The target was a helix-turn-helix type 11 domain-containing protein from Aliarcobacter cryaerophilus, and the sequence used may represent a single domain of it.

Target sequence: MEHDKLATRLSLIIYKLNQGERLTIESLAHEFGVSRRTIERDMARFSYFDIKKEGKEFFLDEIAVGKLNFDDIKNFAIFSGIKSLFPSLTNQFLK

Its site was largely helical and was engaged by a nanobody, with residues numbered sequentially along each chain rather than by an antibody convention.

Starting nanobody: QVQLVESGGGVVQTGDSLMLSCTVSGHTSSISIMGWFRQTPRKQREFVAAIRVSDSFTIYGNSVKGRFTVSRDNAKNMVYLRMNSLKPEDTAVYFCAVQRKGEDDYLYFDPDSYWGQGTQVTVSS

The two are predicted to dock like this:
Amino acid sequence: MEHDKLATRLSLIIYKLNQGERLTIESLAHEFGVSRRTIERDMARFSYFDIKKEGKEFFLDEIAVGKLNFDDIKNFAIFSGIKSLFPSLTNQFLK
Amino acid sequence: QVQLVESGGGVVQTGDSLMLSCTVSGHTSSISIMGWFRQTPRKQREFVAAIRVSDSFTIYGNSVKGRFTVSRDNAKNMVYLRMNSLKPEDTAVYFCAVQRKGEDDYLYFDPDSYWGQGTQVTVSS
Repeated sequence: MEHDKLATRLSLIIYKLNQGERLTIESLAHEFGVSRRTIERDMARFSYFDIKKEGKEFFLDEIAVGKLNFDDIKNFAIFSGIKSLFPSLTNQFLK
Repeated sequence: QVQLVESGGGVVQTGDSLMLSCTVSGHTSSISIMGWFRQTPRKQREFVAAIRVSDSFTIYGNSVKGRFTVSRDNAKNMVYLRMNSLKPEDTAVYFCAVQRKGEDDYLYFDPDSYWGQGTQVTVSS
């Protein structure tokens, strides 16, 4: 139950970052209808990724945009225990 | 409640190896993951490596895969980072970190994790 909502939200955040979007806690909280604290926790869950922050904005470095690969996401899902994330992300990263 | 002390930093040459150690003391029974981050001036902390306590599964940052190995010693409450094939871009302050299992079942580091004071590694060209 909680896993499905979390996995969907995380997959969309990773997707946006991988598209080159610059995101804020406030914009994500509004978009997903969740608290700022929920989004802050989401961003901490990406502690294993090299997400940059300038001021209030989060983004992938220009050289990393579009280059998150299947193995990186798989290892993240296995290590963190968010295994439902892997199937959700497969639809977004496989071409 | 948890104290972390890093050791093993120093000045080395490009291509050298170095091993960092982190001694974890205090209330350690609920620690779920242990790992290493690094930071250079004017940049945010970069993830280096982590190990899961329950089964010793490891994960690595892309910049260090194949060169660095994280390991732990259960009996001594220690976590290690073996760094091989060092490059000038590996120059940083290296921080040991541990996280207790929180309210959710997911494992990650956050600002409320326990962090060491850091040890400097400098790699000369």

All structures were computed rather than measured, so every effect on binding is a prediction.

At the outset, the nanobody's CDR2 gathered around target Ile78 and Phe79, and its framework reached target Tyr48, Lys52 and Lys53. CDR3 touched target His3 and Leu6, the stretch from Ala44 to Tyr48, and Ser80 to Ile82. Each trial mutated the best nanobody so far, termed the incumbent, and was judged against it.

The first trial put tyrosine in place of Phe57 and leucine in place of Phe109. Phe57, in CDR2, lay against target Ile78 and Phe79, while Phe109, in CDR3, rested on target Tyr48 and hydrogen-bonded through its backbone to Ser47. Incorporating the pair was predicted to reduce affinity sharply. No reliable binding arrangement emerged, and this trial alone could not assign the loss to either mutation.

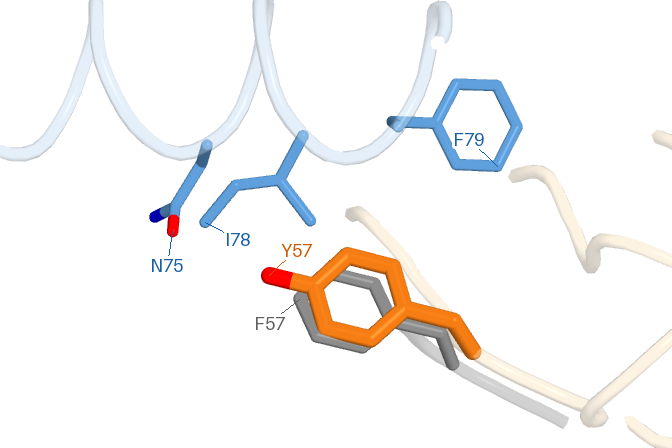
Tyrosine in place of Phe57 near target Asn75, Ile78 and Phe79, with the old side chain gray, the new one orange and target residues blue. Each close-up shows one of several predicted models, with close polar atoms joined by dashes; a bond that most other predictions lack is treated as absent in the text.

Trial 2 tested tyrosine in place of Phe57 alone, adding a hydroxyl to the ring beside target Ile78 and Phe79. The predicted verdict on binding was neutral, and the starting design remained the incumbent. Tyrosine kept both contacts and hydrogen-bonded to target Asn75, perhaps gaining no more than it paid to shed water. This tolerance pointed to Leu109, alone or in combination, as the cause of the previous loss.

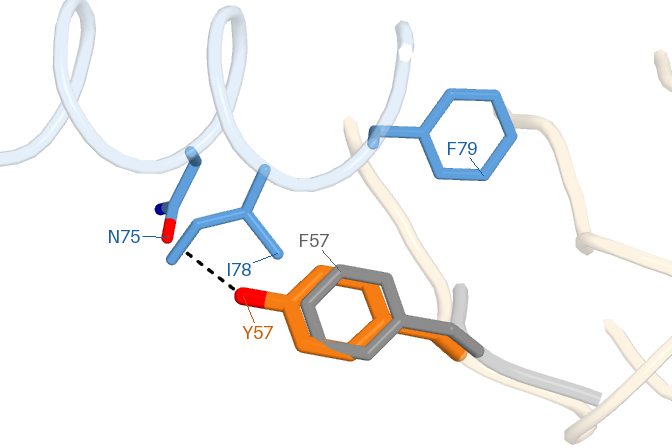
Tyrosine in place of Phe57, with target Asn75, Ile78 and Phe79.

Trial 3 combined methionine in place of Arg52 with valine in place of Thr58, both in CDR2. Arg52 lay against target Phe79 and hydrogen-bonded to the backbone of Ile78 and Phe79, whereas Thr58 only grazed Phe79. The computed reading was a large loss in affinity. The complex could not be modelled with confidence. Methionine lacks arginine's hydrogen-bond donors, a plausible explanation, although valine may have contributed.

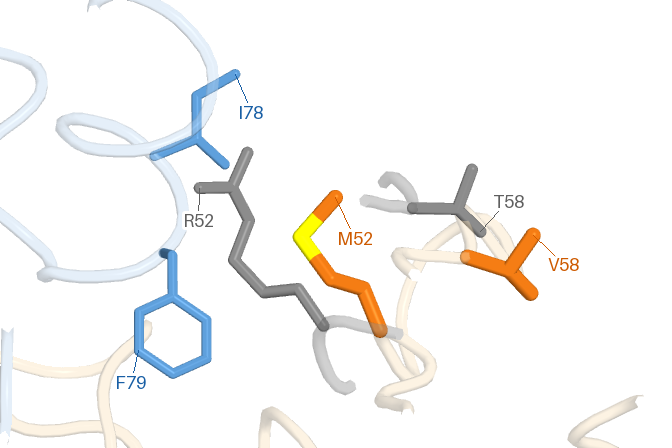
Methionine in place of Arg52 and valine in place of Thr58, with target Ile78 and Phe79.

Trial 4 introduced glutamine in place of Tyr106, a CDR3 residue that hydrogen-bonded to target His3 and also touched Leu6, Gly81 and Ile82. The mutation was predicted to raise affinity, and the variant became the incumbent. Glutamine retained contact with target Leu6 and Ile82 and formed a hydrogen bond to Arg45. A slimmer, flexible side chain may have suited this partly polar patch better than a ring.

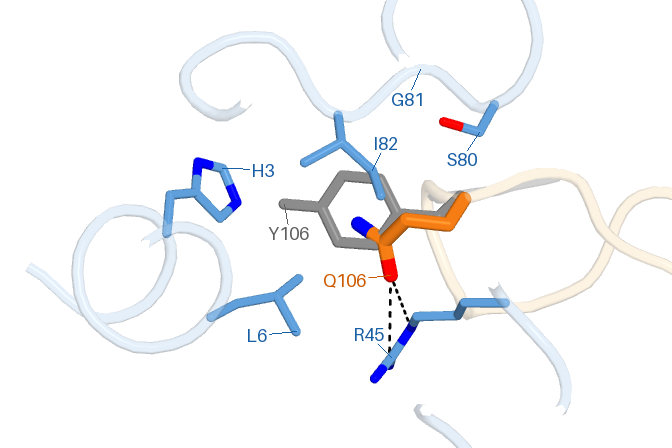
Glutamine in place of Tyr106, with target His3, Leu6, Arg45 and Ile82.

Trial 5 placed tryptophan at position 109, where phenylalanine rested on target Tyr48 and made a backbone hydrogen bond to Ser47. The modelled verdict was strongly unfavorable, with no dependable placement of the nanobody. Together with the earlier leucine variant, this suggested a space closely matched to a phenyl ring.

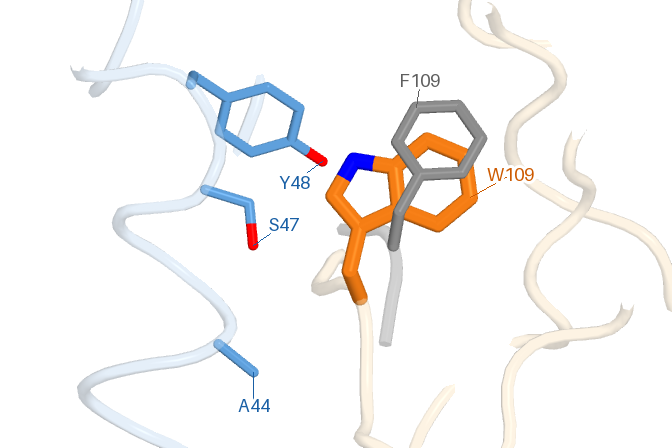
Tryptophan in place of Phe109, with target Ala44, Ser47 and Tyr48.

Trial 6 used leucine in place of Phe57, removing the ring that met target Ile78 and Phe79. The prediction read as a gain in affinity, and Leu57 joined Gln106 in the incumbent. Leucine touched only target Phe79, and the binder's Ile59 lost contact with target Asn75. A compact hydrophobic group may have fitted more comfortably, but the contacts themselves did not explain the gain.

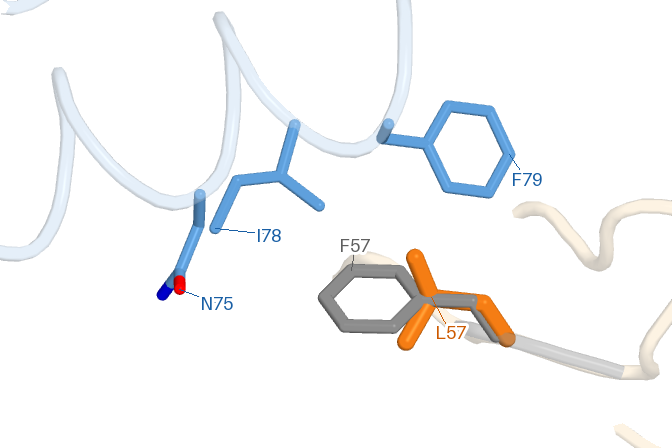
Leucine in place of Phe57, with target Asn75, Ile78 and Phe79.

Trial 7 put glutamate in place of Tyr108, a CDR3 residue that lay against target Ala44, Arg45 and Tyr48 and hydrogen-bonded through its backbone to Tyr48. This was expected from the modelling to lower affinity greatly. No credible complex was obtained. Although an acid might pair with target Arg45, it apparently could not substitute for the ring's broad packing surface.

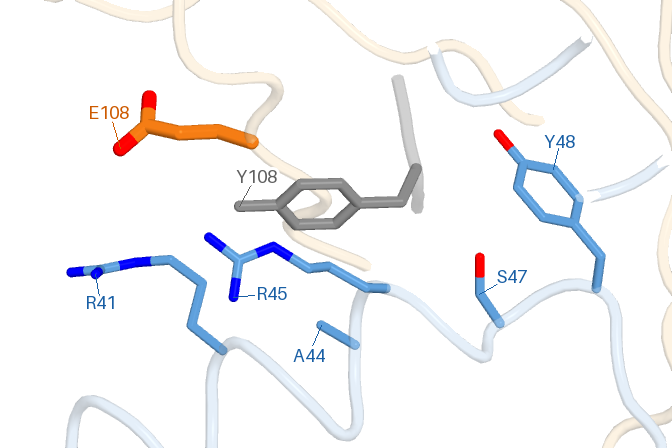
Glutamate in place of Tyr108, with target Ala44, Arg45 and Tyr48.

Trial 8 paired glutamate in place of Asp105 with glycine in place of Gln106. Asp105 scarcely reached target Ser80, while Gln106 hydrogen-bonded to target Arg45 and touched Ile82. The computed binding verdict was favorable, and both mutations were carried forward. Glu105 hydrogen-bonded to target His3, lay against Leu6 and Ile82, and made a backbone hydrogen bond to Arg45, while Gly106 only brushed Ser80 and Ile82.

The binder's Asp104 shifted its salt bridge from target Arg45 to Arg41, and its Leu57 and Ile59 regained contact with target Ile78 and Asn75, respectively. Glycine's flexibility may have let the longer acid take over the patch once held by position 106, though neither mutation was tested alone.

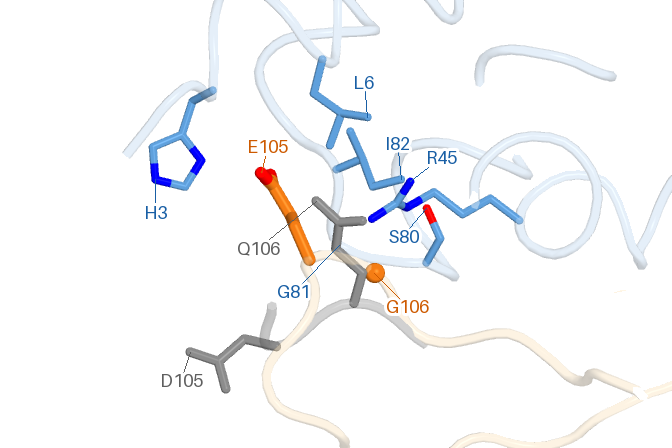
Glutamate in place of Asp105 and glycine in place of Gln106, with target His3, Leu6, Arg45 and Ile82.

Trial 9 combined glutamate in place of Asp104 with phenylalanine in place of Leu107. Asp104 formed the salt bridge with target Arg41, and the backbone of Leu107 hydrogen-bonded to target Tyr48 and the backbone of Ser80. The models indicated a probable large loss in affinity and offered no convincing arrangement. Both side chains had grown, and either might have disturbed the seating of CDR3.

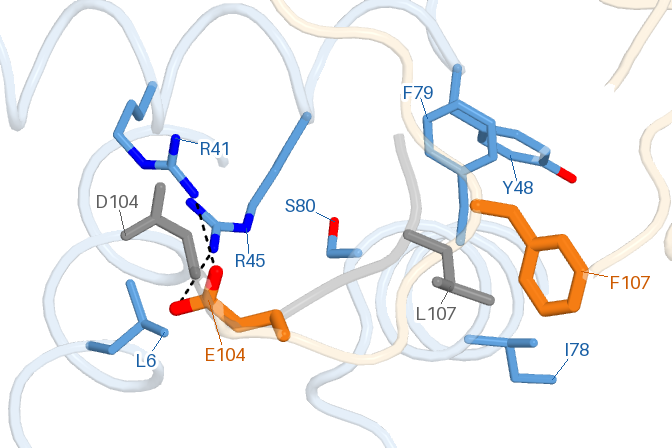
Glutamate in place of Asp104 and phenylalanine in place of Leu107, with target Arg41, Tyr48 and Ser80.

Trial 10 introduced isoleucine in place of Thr28, a CDR1 residue without persistent target contact. Incorporating it was predicted to weaken binding considerably. Isoleucine likewise made no lasting contact, but the binder's Ala50 left target Phe79 and its Asp104 turned from target Arg41 to Arg45. The effect was presumably indirect, as nothing at the mutated position accounted for it.

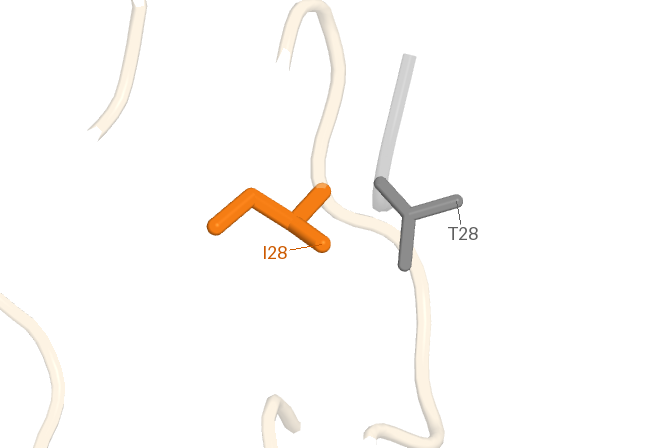
Isoleucine in place of Thr28, with no target residue near enough to be drawn.

Trial 11 tested tryptophan in place of Glu105, which engaged target His3, Leu6, Arg45 and Ile82. The predicted verdict was unfavorable. Tryptophan lay against target His3 and Leu6 and kept the backbone bond to Arg45, but lost the hydrogen bond to His3 and the Ile82 contact. The binder's Ile59 also left target Asn75. Bulk seemed only a partial substitute for glutamate's hydrogen-bond acceptor.

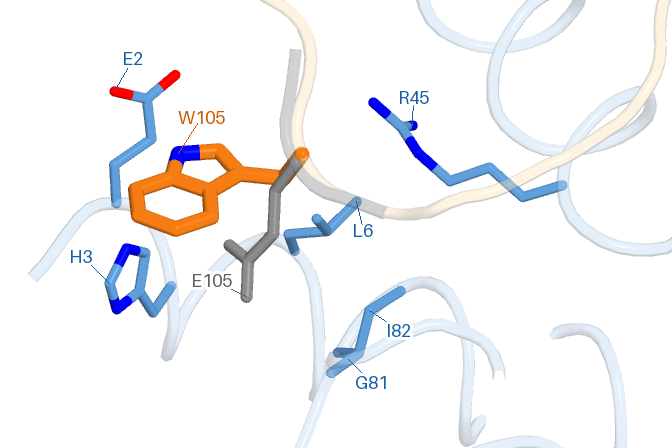
Tryptophan in place of Glu105, with target His3, Leu6, Arg45 and Ile82.

Trial 12 isolated phenylalanine in place of Leu107, whose backbone bonded to target Tyr48 and Ser80. The computed reading was a steep fall in affinity. The ring met target Phe79, but those backbone bonds disappeared, and the binder's Glu105 lost its hold on target Leu6 and Arg45. The larger side chain probably displaced the loop, and it could have sufficed to cause the loss in trial 9.

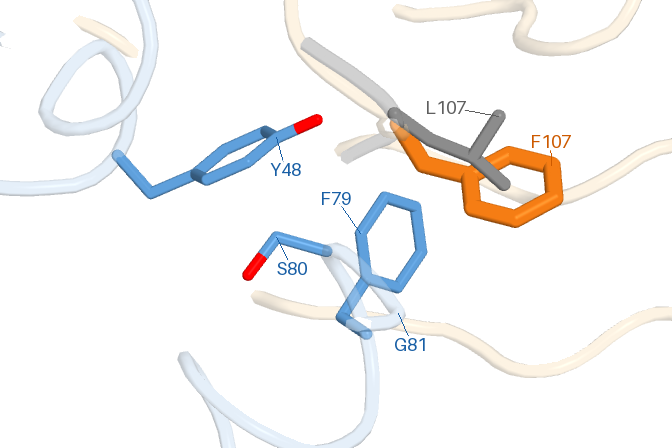
Phenylalanine in place of Leu107, with target Tyr48, Phe79 and Ser80.

Trial 13 put lysine in place of Glu105, reversing the charge of the residue that hydrogen-bonded to target His3 and Arg45. This was predicted to reduce affinity substantially. Lysine merely skimmed target Gly81, and the binder's Gln44, Ala50 and Asp104 lost packing against target Lys52, Phe79 and Arg41, respectively. Lysine is a poor acceptor, and repulsion from target Arg45 may have added to the loss.

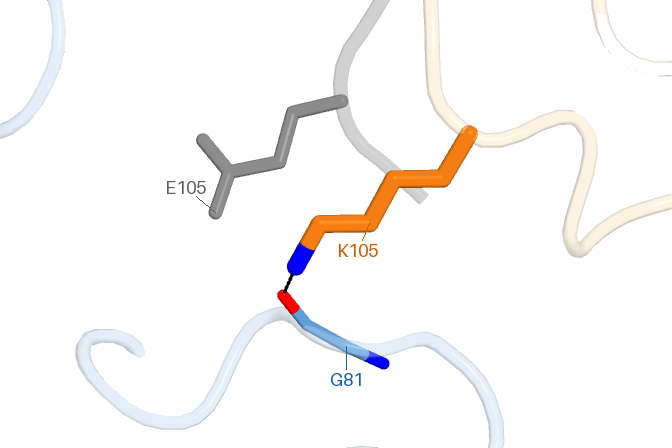
Lysine in place of Glu105, with target Gly81.

Trial 14 used phenylalanine in place of Ile59, a CDR2 residue nestled among target Tyr48, Asn75 and Phe79. The modelled verdict on binding was heavily unfavorable, and no trustworthy complex resulted. A position already bordered by these side chains probably had little room for a rigid ring.

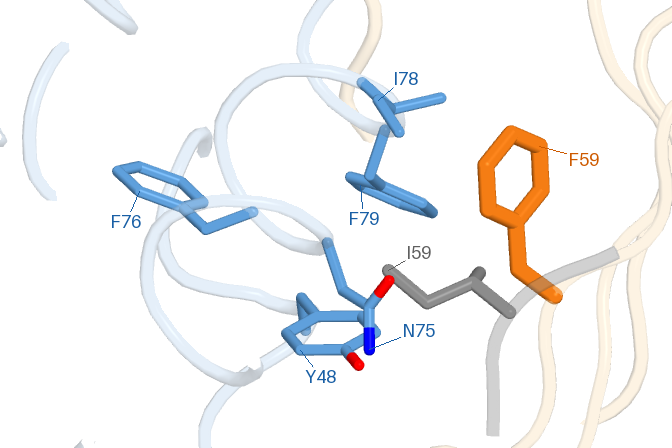
Phenylalanine in place of Ile59, with target Tyr48, Asn75 and Phe79.

Trial 15 introduced leucine in place of Glu105, which bonded to target His3 and lay against Leu6 and Ile82. The prediction pointed to a large loss in affinity. The nanobody shifted, leaving leucine in marginal contact with target Ile78 and Gly81, while the binder's Arg52 lost its hold on target Phe79. Hydrophobicity alone was apparently insufficient to keep position 105 in its patch.

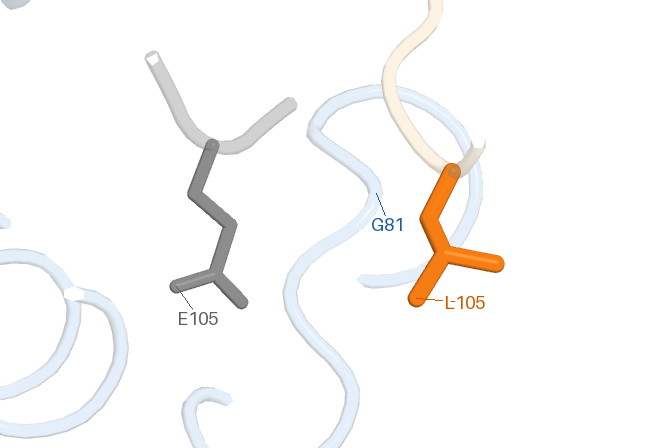
Leucine in place of Glu105, with target Gly81.

Trial 16 paired valine in place of Ile51 with tryptophan in place of Arg52. The binder's Ile51 only grazed target Phe79, whereas its Arg52 hydrogen-bonded to the target backbone at Ile78 and Phe79. Incorporating both was predicted to lower affinity severely, and no well-defined complex was found. As in trial 3, losing arginine's hydrogen bonds was the likelier cause, though the accompanying mutation prevented a firm attribution.

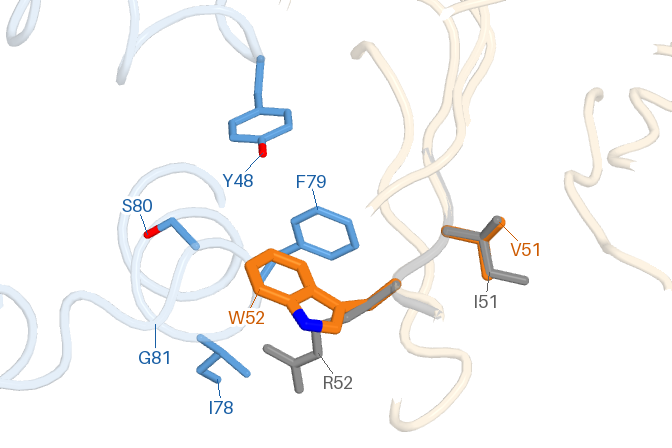
Valine in place of Ile51 and tryptophan in place of Arg52, with target Ile78 and Phe79.

Trial 17 put glutamine in place of both Glu105 and Tyr108. The former engaged target His3, Leu6, Arg45 and Ile82, and the latter covered target Ala44 and Arg45. The computed verdict was decidedly unfavorable, with the nanobody's placement left uncertain. A charge and a ring were removed together, although trial 7 suggested that losing the ring might have been enough.

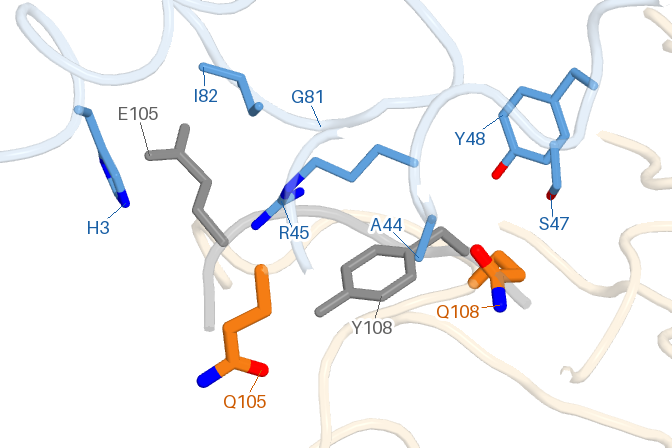
Glutamine in place of Glu105 and Tyr108, with target His3, Ala44 and Arg45.

Trial 18 combined leucine in place of Ile51 with proline in place of Leu57. The binder's Ile51 lay at the fringe of target Phe79, and its Leu57 rested on target Ile78 and Phe79. The models implied a major loss in affinity. Neither new residue kept steady target contact, and the binder's Asp104 and Glu105 parted from target Arg41 and Leu6, respectively. Proline may have distorted CDR2, but its effect was not separated from that of leucine.

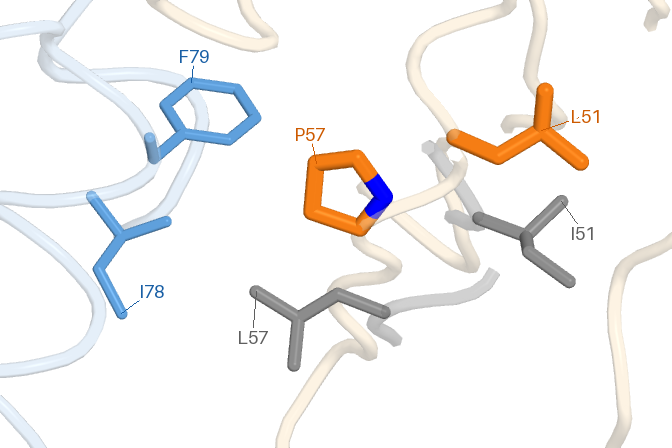
Leucine in place of Ile51 and proline in place of Leu57, with target Ile78 and Phe79.

Trial 19 tested asparagine in place of Tyr108, the ring covering target Ala44 and Arg45. The mutation was predicted to reduce affinity greatly, and no binding arrangement could be assigned confidently. Since this neutral residue fared as poorly as glutamate, the missing aromatic surface was a likelier explanation than charge.

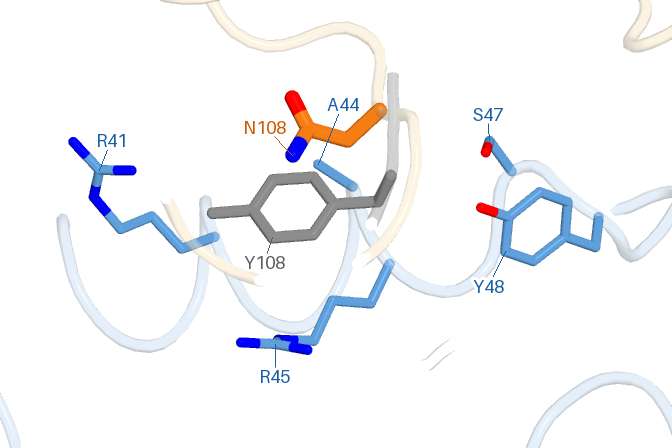
Asparagine in place of Tyr108, with target Ala44, Arg45 and Tyr48.

The best design overall was therefore that of trial 8, which differed from the start by Leu57, Glu105 and Gly106. It was predicted to bind far better than the starting nanobody, with a confidently modelled interface.

Final nanobody: QVQLVESGGGVVQTGDSLMLSCTVSGHTSSISIMGWFRQTPRKQREFVAAIRVSDSLTIYGNSVKGRFTVSRDNAKNMVYLRMNSLKPEDTAVYFCAVQRKGEDEGLYFDPDSYWGQGTQVTVSS

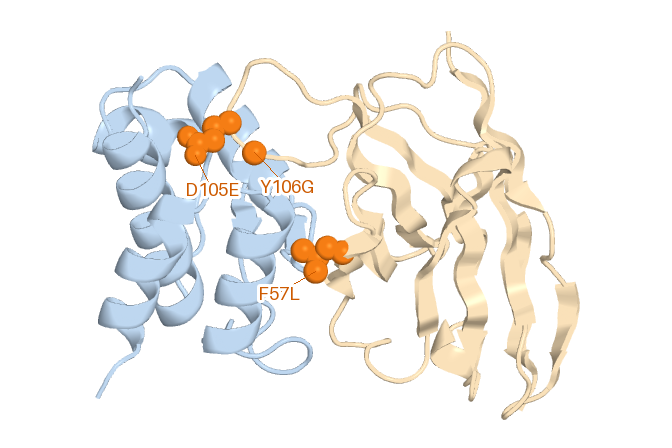
The whole final complex, with the target pale blue, the binder pale orange and side chains that differ from the start as orange spheres.

Overall, the predictions favored a binder that surrounded target Phe79 with compact hydrophobic side chains, including Leu57 and Ile59, and retained Arg52 to bond with the adjacent target backbone. In CDR3, they favored glutamate at 105, alongside glycine at 106, to reach target His3, Leu6 and Ile82, with Asp104 facing target Arg41. They also favored leucine at 107, with its backbone bonded to target Tyr48 and Ser80, tyrosine at 108 over target Ala44 and Arg45, and phenylalanine at 109 against target Tyr48. They argued against added bulk at binder positions 59, 107 and 109, small polar residues at 108, basic or hydrophobic residues at 105, and isoleucine at 28, even though that position lay outside the interface.